Researcher: The target is the ribosomal subunit interface protein from Bacteria candidate phyla, possibly one domain of it. The binder is an antibody Fv, and its residues are numbered straight along each chain.

Target sequence: MEKNITLKEVTITPTRRERIEKKIDKLEKFFDNIISVNVLLEKDNTRYIAEIRTHLGHKTITAKKQAYNLSAAIDNVYKKIKREISEYKTRIRKK

Starting heavy and light chains: VH: QVQLVESGGGVVQPGRSLRLSCAASGFTISIYGMHWVRQAPGKGLEWVAVMSGIEGNIDYVDSVKGRFTISRDNSKNTLYLQMNRLRAEDTAVYYCARTEPNSFPSKRFRQNIDIYVWGQGTTVTVSS VL: DIQMTQSPSSLSASVGDRVTITCRASQGISNNLGWYQQKPGKAPKRLIYAASFLESGVPSRFSGSGSGTEFTLTISSVQPEDFVTYYCLQGYSYRRTFGGGTKVEIK

Backbone model:
């Protein structure tokens, strides 16, 4: 799984970055055949925007959330992307 | 708010020197990758030099190595390009440019750090 | 150095046409590619970063795709203000490399 992060007007500590990276790595444990994950973290005035884009071969699934707090934006977007991948994988298994 | 303003361009004879300045405002220069990019008249963009933010790593395009020196003064929030032994082929508009913020190295994820903010440029003409 | 081969060097289009510009890297660069627009006499402006992320304030007719060695900028319906020059830039190494540029001209 190829893993990329982009920070737009945001700096993060090594500890925070490691936590984010470990959280994203868990997607591989829950779902097979993830080709790449791209994480974008952005600060827009008083809010943080977190976006996760996953490439699953023929399908790209994107989730985006914003929050007052960077940790909250990350937690919310992770929960959303995990749900959306799960729903997609369930649909293609049912046929 | 975030702004880069270049200065120090002019017309000089071959073999002479110029120092370009890039005054930064609205951000702290030392945590960003800073670049010089040039464009000869009627030509495309050519990358010239970089100073990375947190680590301070420096590199140059081969055609200017040994002649040009990139530096910064953090107390003045200013980037410099010292250009020595100028040649006619150095004639160009010189842009100062800034990337996204650097973060600490990681073994898990690759970080994308692209040029994002540009100055308006300063013109250097090298002619006899 | 990482060579960036941008094609075409120029193209002609009518307003409303779909325009496609390609950059090829001499080695894998993951998604470390940006697309820039430059109007005559102006500094470049970033349109796309990380291969496919649209910069804030850039019209949705612009899109980027690709990873590794092949990258594409697409303008779905070109507008009068889009007849300018475009560049790709690899950000994989400290030593940045621009593509040669593509001038989009009105037919």

How does this starting design sit on the target?

Modeller: Everything said here about binding, poses and outcomes alike, comes from computed structures and not from measurement. In the modelled pose, the long CDR-H3 loop of the heavy chain does most of the work. Heavy Phe109 lies against target Lys3, Asn4, Ile5, Glu21 and Ile24, while heavy Arg110 and Asn112 pair backbone to backbone with the target strand at Lys3 and Ile5. Heavy Arg98 forms a salt bridge with target Glu9, and heavy Arg108 forms one with target Asp25. The light chain covers the neighbouring strands: Ser30 reaches target Glu2 and Asn4, Phe53 sits over Asn38, Leu40, Glu51 and Arg53, and Glu55 pairs with Lys8. This design is the first reference.

Researcher: Take heavy Ser103 in CDR-H3, which hydrogen-bonds to target Arg17. What does the replacement heavy Ser103 to Lys do?

Modeller: It is predicted to be harmful, by a large margin, so the reference stays. The serine's hydrogen bond to Arg17 is gone, and the model no longer settles on a trustworthy binding arrangement. A likely reason is charge: lysine brings a second positive group towards an arginine.

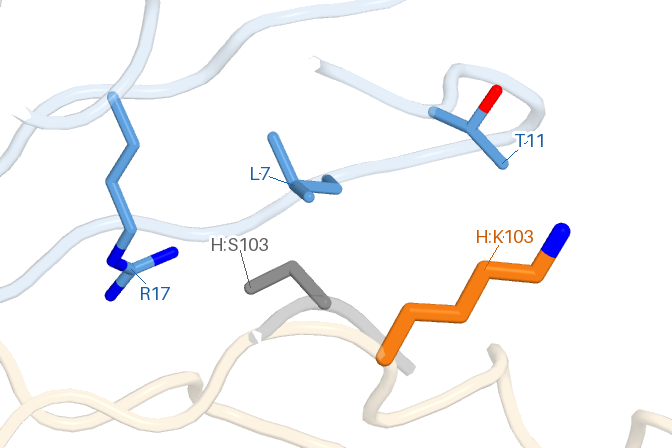
Heavy Ser103 to Lys, old side chain gray and new one orange, with target Leu7, Thr11 and Arg17 in blue. The close-ups each come from a single predicted structure, whose polar contacts are dashed; some don't hold up in repeat predictions, and the text doesn't count them.

Researcher: On the light chain, Ala50 in CDR-L2 comes only marginally near target Thr6. What about light Ala50 to Val?

Modeller: Predicted binding is reduced, and the reference is kept. Valine is only a little larger than alanine, yet this variant also fails to give a dependable pose. With so little contact at this position beforehand, the contacts don't explain the drop.

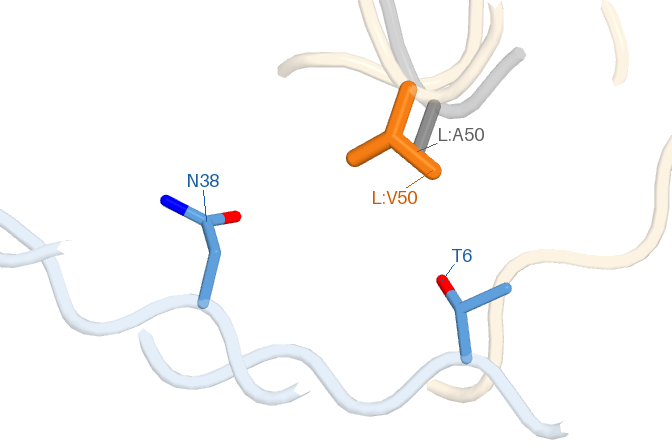
Light Ala50 to Val, shown with target Thr6 and Asn38.

Researcher: Light Ser30 in CDR-L1 hydrogen-bonds to target Glu2 and Asn4. Suppose the replacement is light Ser30 to Arg?

Modeller: This variant scores above the reference and takes its place. Arg30 rests against Glu2, keeps a hydrogen bond to Asn4 and adds one to the backbone of Lys3. On the heavy chain, Glu100 loses its hydrogen bond to the backbone of Glu9, and Pro101 loses its contact with that same residue. The benefit probably comes from a longer, positively charged side chain beside an acidic one.

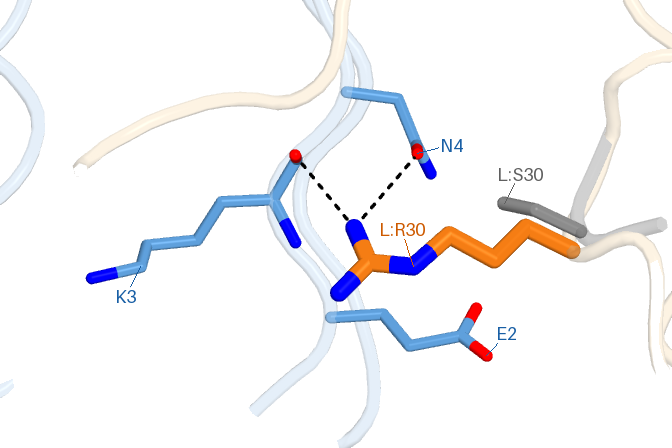
Light Ser30 to Arg, shown with target Glu2, Lys3 and Asn4.

Researcher: With Arg30 now in the reference, does a shorter polar side chain serve as well? The replacement is light Arg30 to Asn.

Modeller: No, predicted affinity falls, and Arg30 stays. Asn30 still touches Glu2 but makes neither the hydrogen bond to the Lys3 backbone nor the one to Asn4. Elsewhere, light Phe53 loses its contact with Glu51, while heavy Asn112 picks up one with Thr6. Asparagine is probably too short, and it lacks the positive charge.

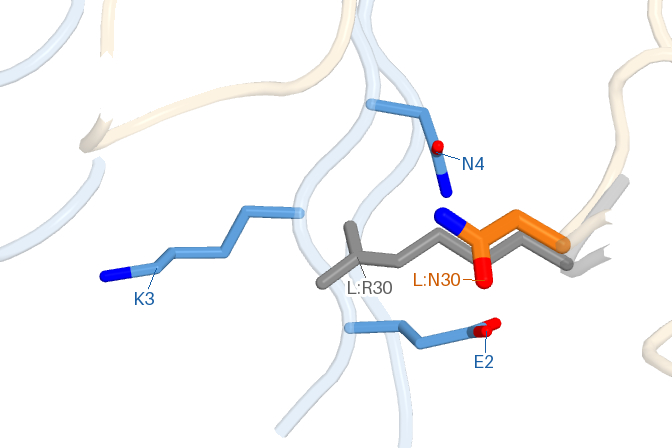
Light Arg30 to Asn, shown with target Glu2, Lys3 and Asn4.

Researcher: Now the aromatic residue in the middle of CDR-H3. In the current reference, heavy Phe109 touches target Lys3, Asn4, Ile5, Glu21, Ile24 and Val39. What follows from heavy Phe109 to Trp?

Modeller: Predicted binding is essentially unchanged, so the reference keeps its phenylalanine. Trp109 holds all of those contacts and adds Asp25 and Val37, along with a hydrogen bond to Asp25 and a backbone one to Arg17. The extra contacts bring no predicted benefit. Both side chains are large and aromatic, which may be what this spot chiefly needs.

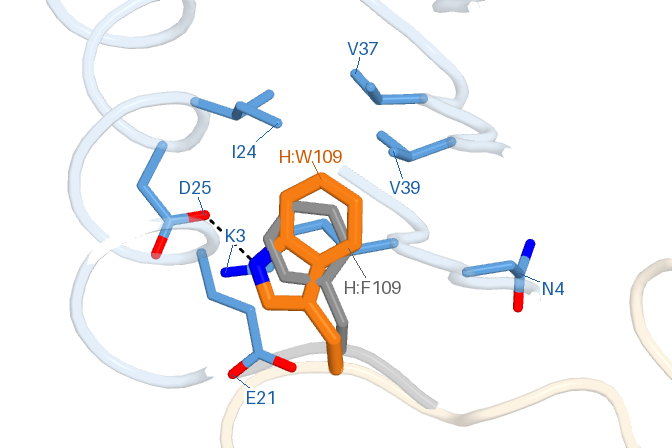
Heavy Phe109 to Trp, shown with target Lys3, Asn4, Glu21, Ile24, Asp25, Val37 and Val39.

Researcher: Next to light Arg30 is Asn31, which packs against target Asn4 and hydrogen-bonds to Asn38. How does light Asn31 to His fare?

Modeller: It scores below the reference and is dropped. His31 keeps the hydrogen bond to Asn38 and now leans on that residue, but it leaves Asn4. Heavy Arg108 also ends up near target Lys3, a pairing of like charges. The bulkier ring may simply fit less well between the two asparagines.

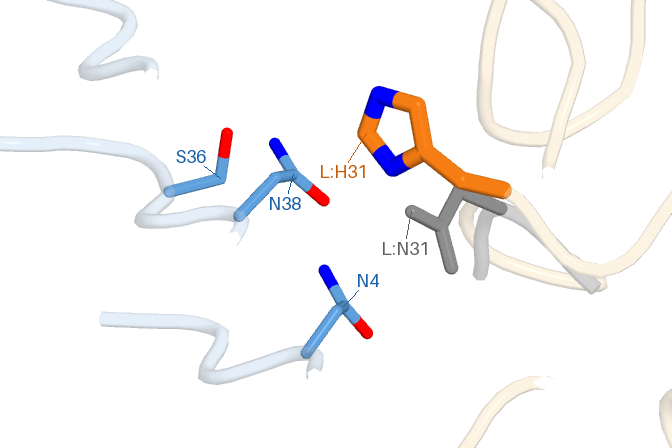
Light Asn31 to His, shown with target Asn4, Ser36 and Asn38.

Researcher: The next variant carries two replacements: heavy Ile31 to Thr, in CDR-H1 where the isoleucine touches target Thr11, and light Arg30 to Ser. What is the result?

Modeller: The pair is predicted to be harmful, and neither replacement is kept. Thr31 makes no lasting contact with the target. Ser30 returns to hydrogen bonds with Glu2 and Asn4, without the one to the Lys3 backbone. Since Arg30 was itself an improvement over serine, undoing it could account for the loss, and the part played by Thr31 can't be separated out.

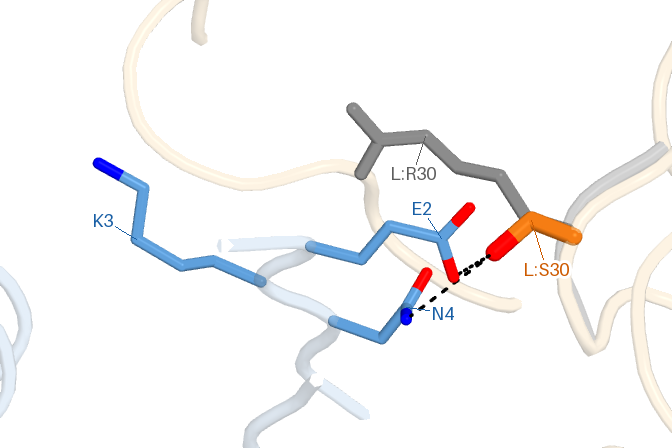
The light Arg30 to Ser half of the double variant, shown with target Glu2, Lys3 and Asn4.

Researcher: Heavy Ser106 in CDR-H3 hydrogen-bonds to target Glu21. What does an aromatic do there, as in heavy Ser106 to Tyr?

Modeller: Predicted affinity falls, and serine remains. Tyr106 actually touches more of the target, namely Ile5, Arg17 and Glu21, though the serine's hydrogen bond is lost. Its neighbours Lys107 and Arg108 gain backbone hydrogen bonds to Glu21, and Pro101 regains Glu9. Counting contacts would suggest the opposite result, so they don't explain it; tyrosine's bulk in place of a small residue is one possible cause.

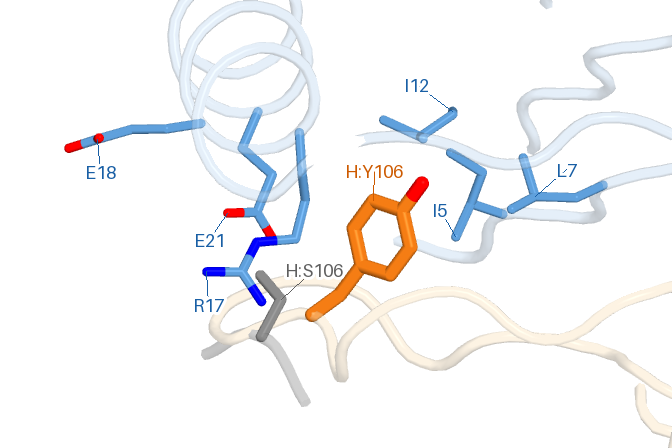
Heavy Ser106 to Tyr, shown with target Ile5, Leu7, Ile12, Arg17, Glu18 and Glu21.

Researcher: Heavy Arg108 forms salt bridges with target Glu18 and Asp25 and lies against Glu21 and Lys22. What if its side chain is removed, with heavy Arg108 to Gly?

Modeller: The variant scores below the reference, so the arginine stays. Gly108 has only marginal contact with Lys3 and Glu21, and both salt bridges vanish. A new contact between heavy Asn112 and Thr6 doesn't make up for that. The likely reason is the loss of a positive charge facing an acidic patch.

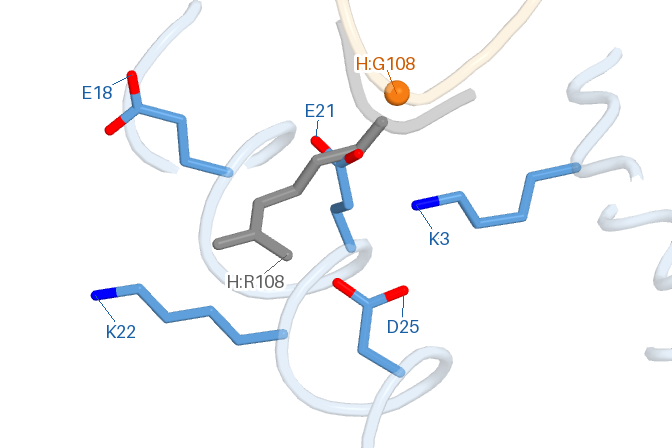
Heavy Arg108 to Gly, shown with target Lys3, Glu18, Glu21, Lys22 and Asp25.

Researcher: Heavy Arg110 is different, because it meets target Lys3 and Ile5 through its backbone. Does the side chain matter in heavy Arg110 to Gly?

Modeller: Apparently so, since predicted binding is reduced and the reference holds. The backbone pairing with Lys3 and Ile5 survives, but the surroundings shift: heavy Arg108 leaves Glu21 and moves near Lys3, and heavy Gln111 leaves Ile5. Heavy Glu100 and Asn112 gain contacts with Glu9 and Thr6. Glycine's greater flexibility may loosen the loop, though the contacts don't prove it.

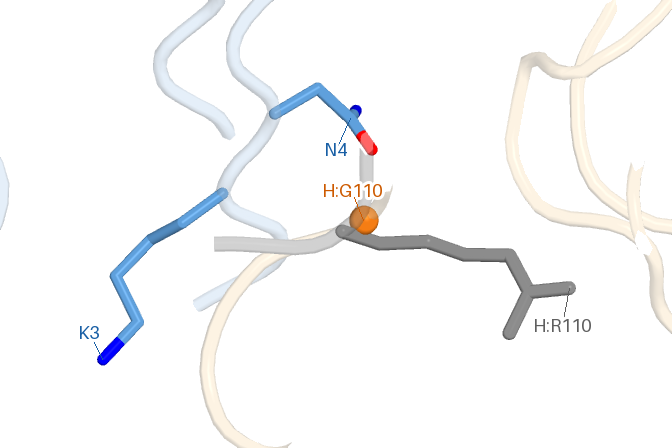
Heavy Arg110 to Gly, shown with target Lys3 and Asn4.

Researcher: Another double variant: heavy Glu100 to Asp in CDR-H3, with light Phe53 to Tyr in CDR-L2. The glutamate has slight contact with target Thr6, Leu7 and Lys8; the phenylalanine covers Leu40, Glu51 and Arg53. What is the outcome?

Modeller: Together they are predicted to be helpful, and both enter the reference. Asp100 sits near Glu9, which is a like-charge pairing, yet the adjacent heavy Pro101 now packs against Glu9 and Val10. Tyr53 keeps Leu40 and Arg53 but gives up Glu51. Both changes are conservative, keeping an acid and an aromatic in place, and nothing here shows which one helps.

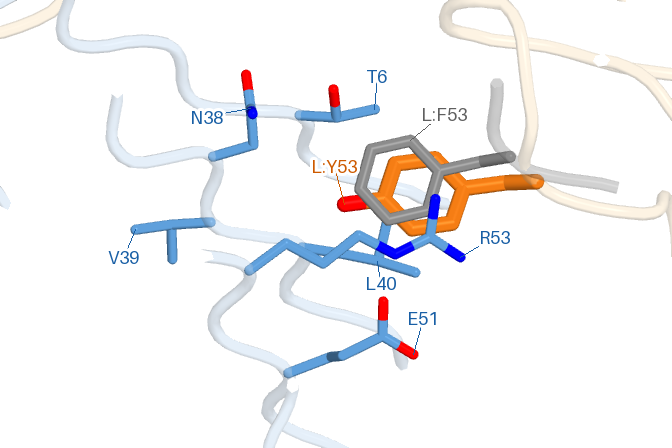
The light Phe53 to Tyr half of the double variant, shown with target Thr6, Asn38, Val39, Leu40, Glu51 and Arg53.

Researcher: Consider heavy Arg98 to Lys, where the arginine holds a salt bridge with target Glu9, combined with light Tyr53 to Pro. What happens?

Modeller: Predicted affinity falls sharply, and the reference is untouched. Lys98 keeps the positive charge but finds no stable partner on the target, so the salt bridge is lost. Pro53 still touches Leu40 but not Arg53, and heavy Tyr116 drops its contact with Glu9. Proline is smaller and not aromatic, so either replacement could be to blame.

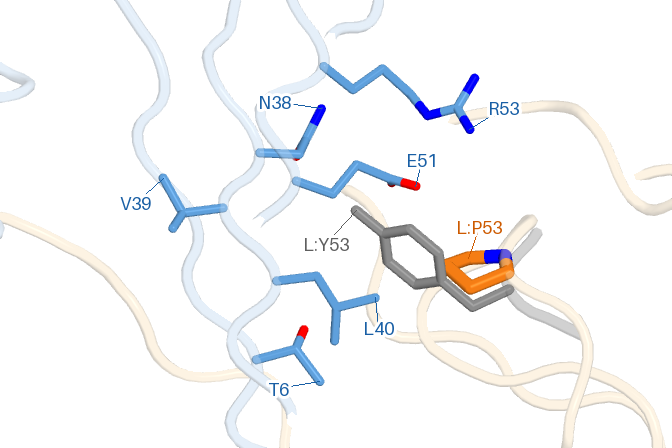
The light Tyr53 to Pro half of the double variant, shown with target Thr6, Asn38, Val39, Leu40, Glu51 and Arg53.

Researcher: Return to the middle of CDR-H3, with heavy Phe109 to Trp and heavy Arg110 to Asp in one variant. How does it compare?

Modeller: It scores below the reference, which stays as it is. Trp109 gains Asp25 and Val37 again, though it loses Ile5 this time, and Asp110 preserves the backbone pairing with Lys3 and Ile5. Heavy Arg108 no longer packs against Glu21, and heavy Tyr116 leaves Glu9. Because tryptophan alone made no difference in an earlier reference, suspicion falls on Asp110, which reverses the charge, but that remains an inference.

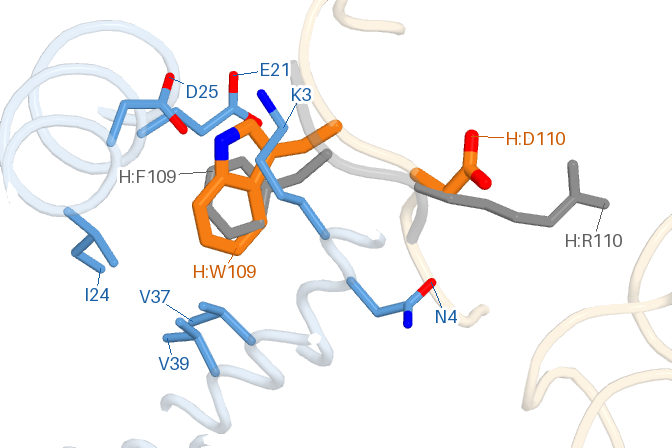
Heavy Phe109 to Trp with heavy Arg110 to Asp, shown with target Lys3, Asn4, Glu21, Ile24, Asp25, Val37 and Val39.

Researcher: Heavy Asp114 is in CDR-H3 too, but has no lasting contact with the target. What does heavy Asp114 to Glu change?

Modeller: Practically nothing: it is predicted to be harmless, and the reference keeps aspartate. Glu114 doesn't engage the target either. The charge is the same and the side chain only slightly longer, so a flat result is unsurprising.

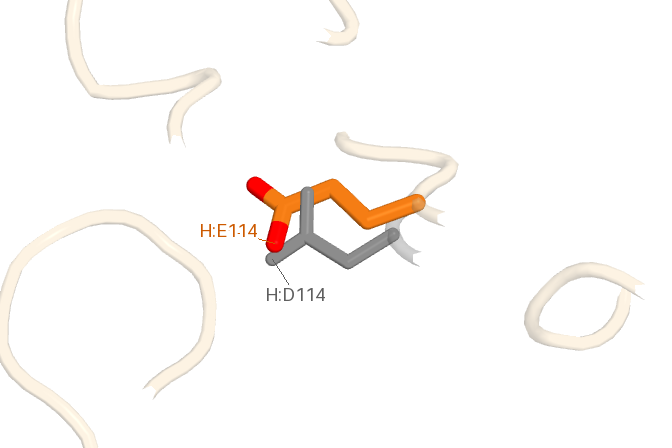
Heavy Asp114 to Glu, with no target residue close enough to be drawn.

Researcher: Light Arg30 to Ser appeared earlier alongside a heavy-chain replacement. What does it do alone, in the present reference?

Modeller: It is clearly harmful in the predictions, scoring far below the reference, so Arg30 stays. Ser30 hydrogen-bonds to Glu2 and Asn4 but loses the packing on Glu2 and the hydrogen bond to the Lys3 backbone. Heavy Asn112 gains a hydrogen bond to Thr6, while heavy Phe109 loses Val39. As before, the smaller, uncharged side chain seems a poorer match for this acidic edge.

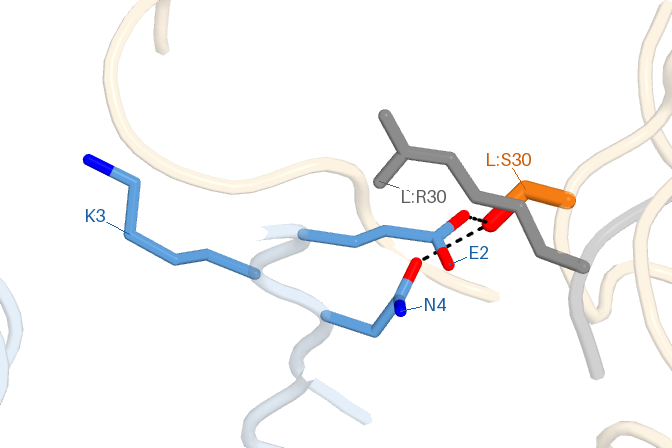
Light Arg30 to Ser on its own, shown with target Glu2, Lys3 and Asn4.

Researcher: Light Ser52 in CDR-L2 makes a single hydrogen bond, to target Arg53. What is the effect of light Ser52 to Phe?

Modeller: Predicted binding is improved, and Phe52 joins the reference. It trades the hydrogen bond for packing against both Asn38 and Arg53. There is a cost nearby, as light Asn31 loses its hydrogen bond to Asn38 and light Tyr53 its contact with Arg53. The larger aromatic surface probably covers this part of the target better than serine can.

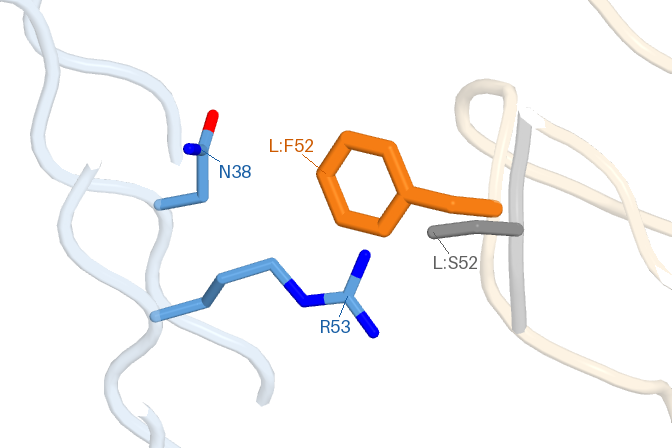
Light Ser52 to Phe, shown with target Asn38 and Arg53.

Researcher: Since Arg53 is positively charged, an acid might seem a natural partner. How does light Phe52 to Asp do?

Modeller: Far worse than the reference, which keeps Phe52. Asp52 does form the salt bridge with Arg53, and light Tyr53 touches Arg53 again, but the packing on Asn38 disappears. The inference is that aromatic bulk counts for more here than one matched charge.

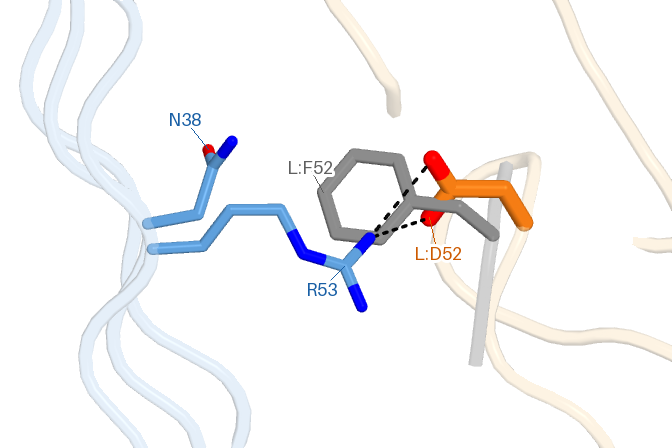
Light Phe52 to Asp, shown with target Asn38 and Arg53.

Researcher: The same reasoning applies to heavy Asp100, which lies near target Glu9 with the same charge. Does heavy Asp100 to Lys relieve that?

Modeller: On paper it should, but predicted affinity falls steeply and Asp100 is retained. Lys100 hydrogen-bonds to the backbone of Leu7 instead, and heavy Arg98 loses its salt bridge with Glu9. Heavy Phe104 also moves, giving up Pro14 and its backbone hydrogen bond to Arg17 for contacts with Ile5, Ile12 and Arg17. A second positive charge near Arg98 may be what disturbs this end of the loop.

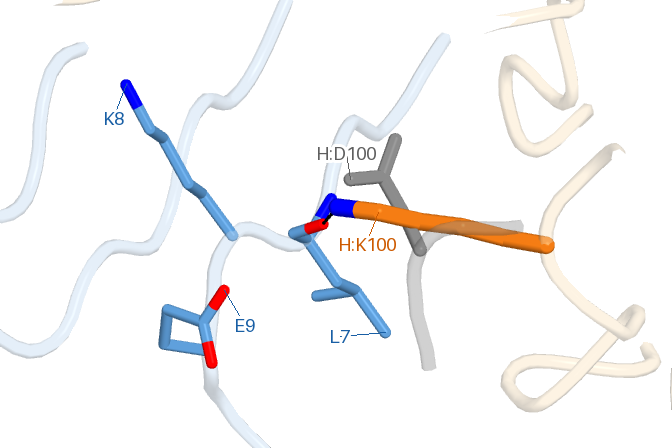
Heavy Asp100 to Lys, shown with target Leu7, Lys8 and Glu9.

Researcher: Which design stands as the best overall, then?

Modeller: The last reference, which differs from the start by light Ser30 to Arg, heavy Glu100 to Asp, light Phe53 to Tyr and light Ser52 to Phe. It scores far above the starting design, with a confident predicted interface.

Final heavy and light chains: VH: QVQLVESGGGVVQPGRSLRLSCAASGFTISIYGMHWVRQAPGKGLEWVAVMSGIEGNIDYVDSVKGRFTISRDNSKNTLYLQMNRLRAEDTAVYYCARTDPNSFPSKRFRQNIDIYVWGQGTTVTVSS VL: DIQMTQSPSSLSASVGDRVTITCRASQGIRNNLGWYQQKPGKAPKRLIYAAFYLESGVPSRFSGSGSGTEFTLTISSVQPEDFVTYYCLQGYSYRRTFGGGTKVEIK

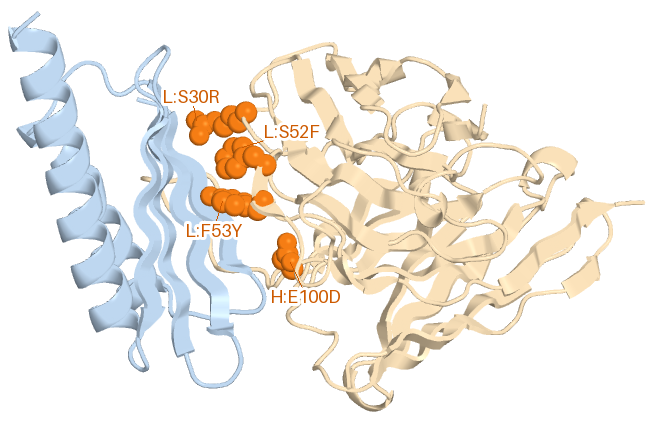
The whole final complex, target pale blue and binder pale orange, with the side chains that differ from the start as orange spheres.

Researcher: What does this target want from a binder?

Modeller: The predictions favor a CDR-H3 that pairs with the strand at target Lys3 and Ile5 and places a large aromatic at heavy 109, where Phe and Trp do equally well alone. Heavy 108 should stay arginine, facing Glu18, Glu21 and Asp25. Heavy 110 also favors arginine over glycine, and probably over aspartate, though that was seen only in a pair. Small serines suit heavy 103 and 106; lysine at the first and tyrosine at the second both score lower.

Near Glu9, the predictions favor keeping heavy Arg98 and an acid at heavy 100. Lysine at 100 is strongly disfavored, while the case against lysine at 98 and the preference for Asp over Glu at 100 both rest on paired replacements.

On the light chain, position 30 calls for a long, positive side chain beside Glu2, since serine and asparagine both fall short. Asn31 is preferred to histidine, and Ala50 to valine. Position 52 favors an aromatic over Asp or Ser, and an aromatic at 53 looks sensible, though it was never tested alone. The main things to avoid are extra positive charge near Arg17 or heavy Arg98, and giving up a well-packed aromatic for a single salt bridge.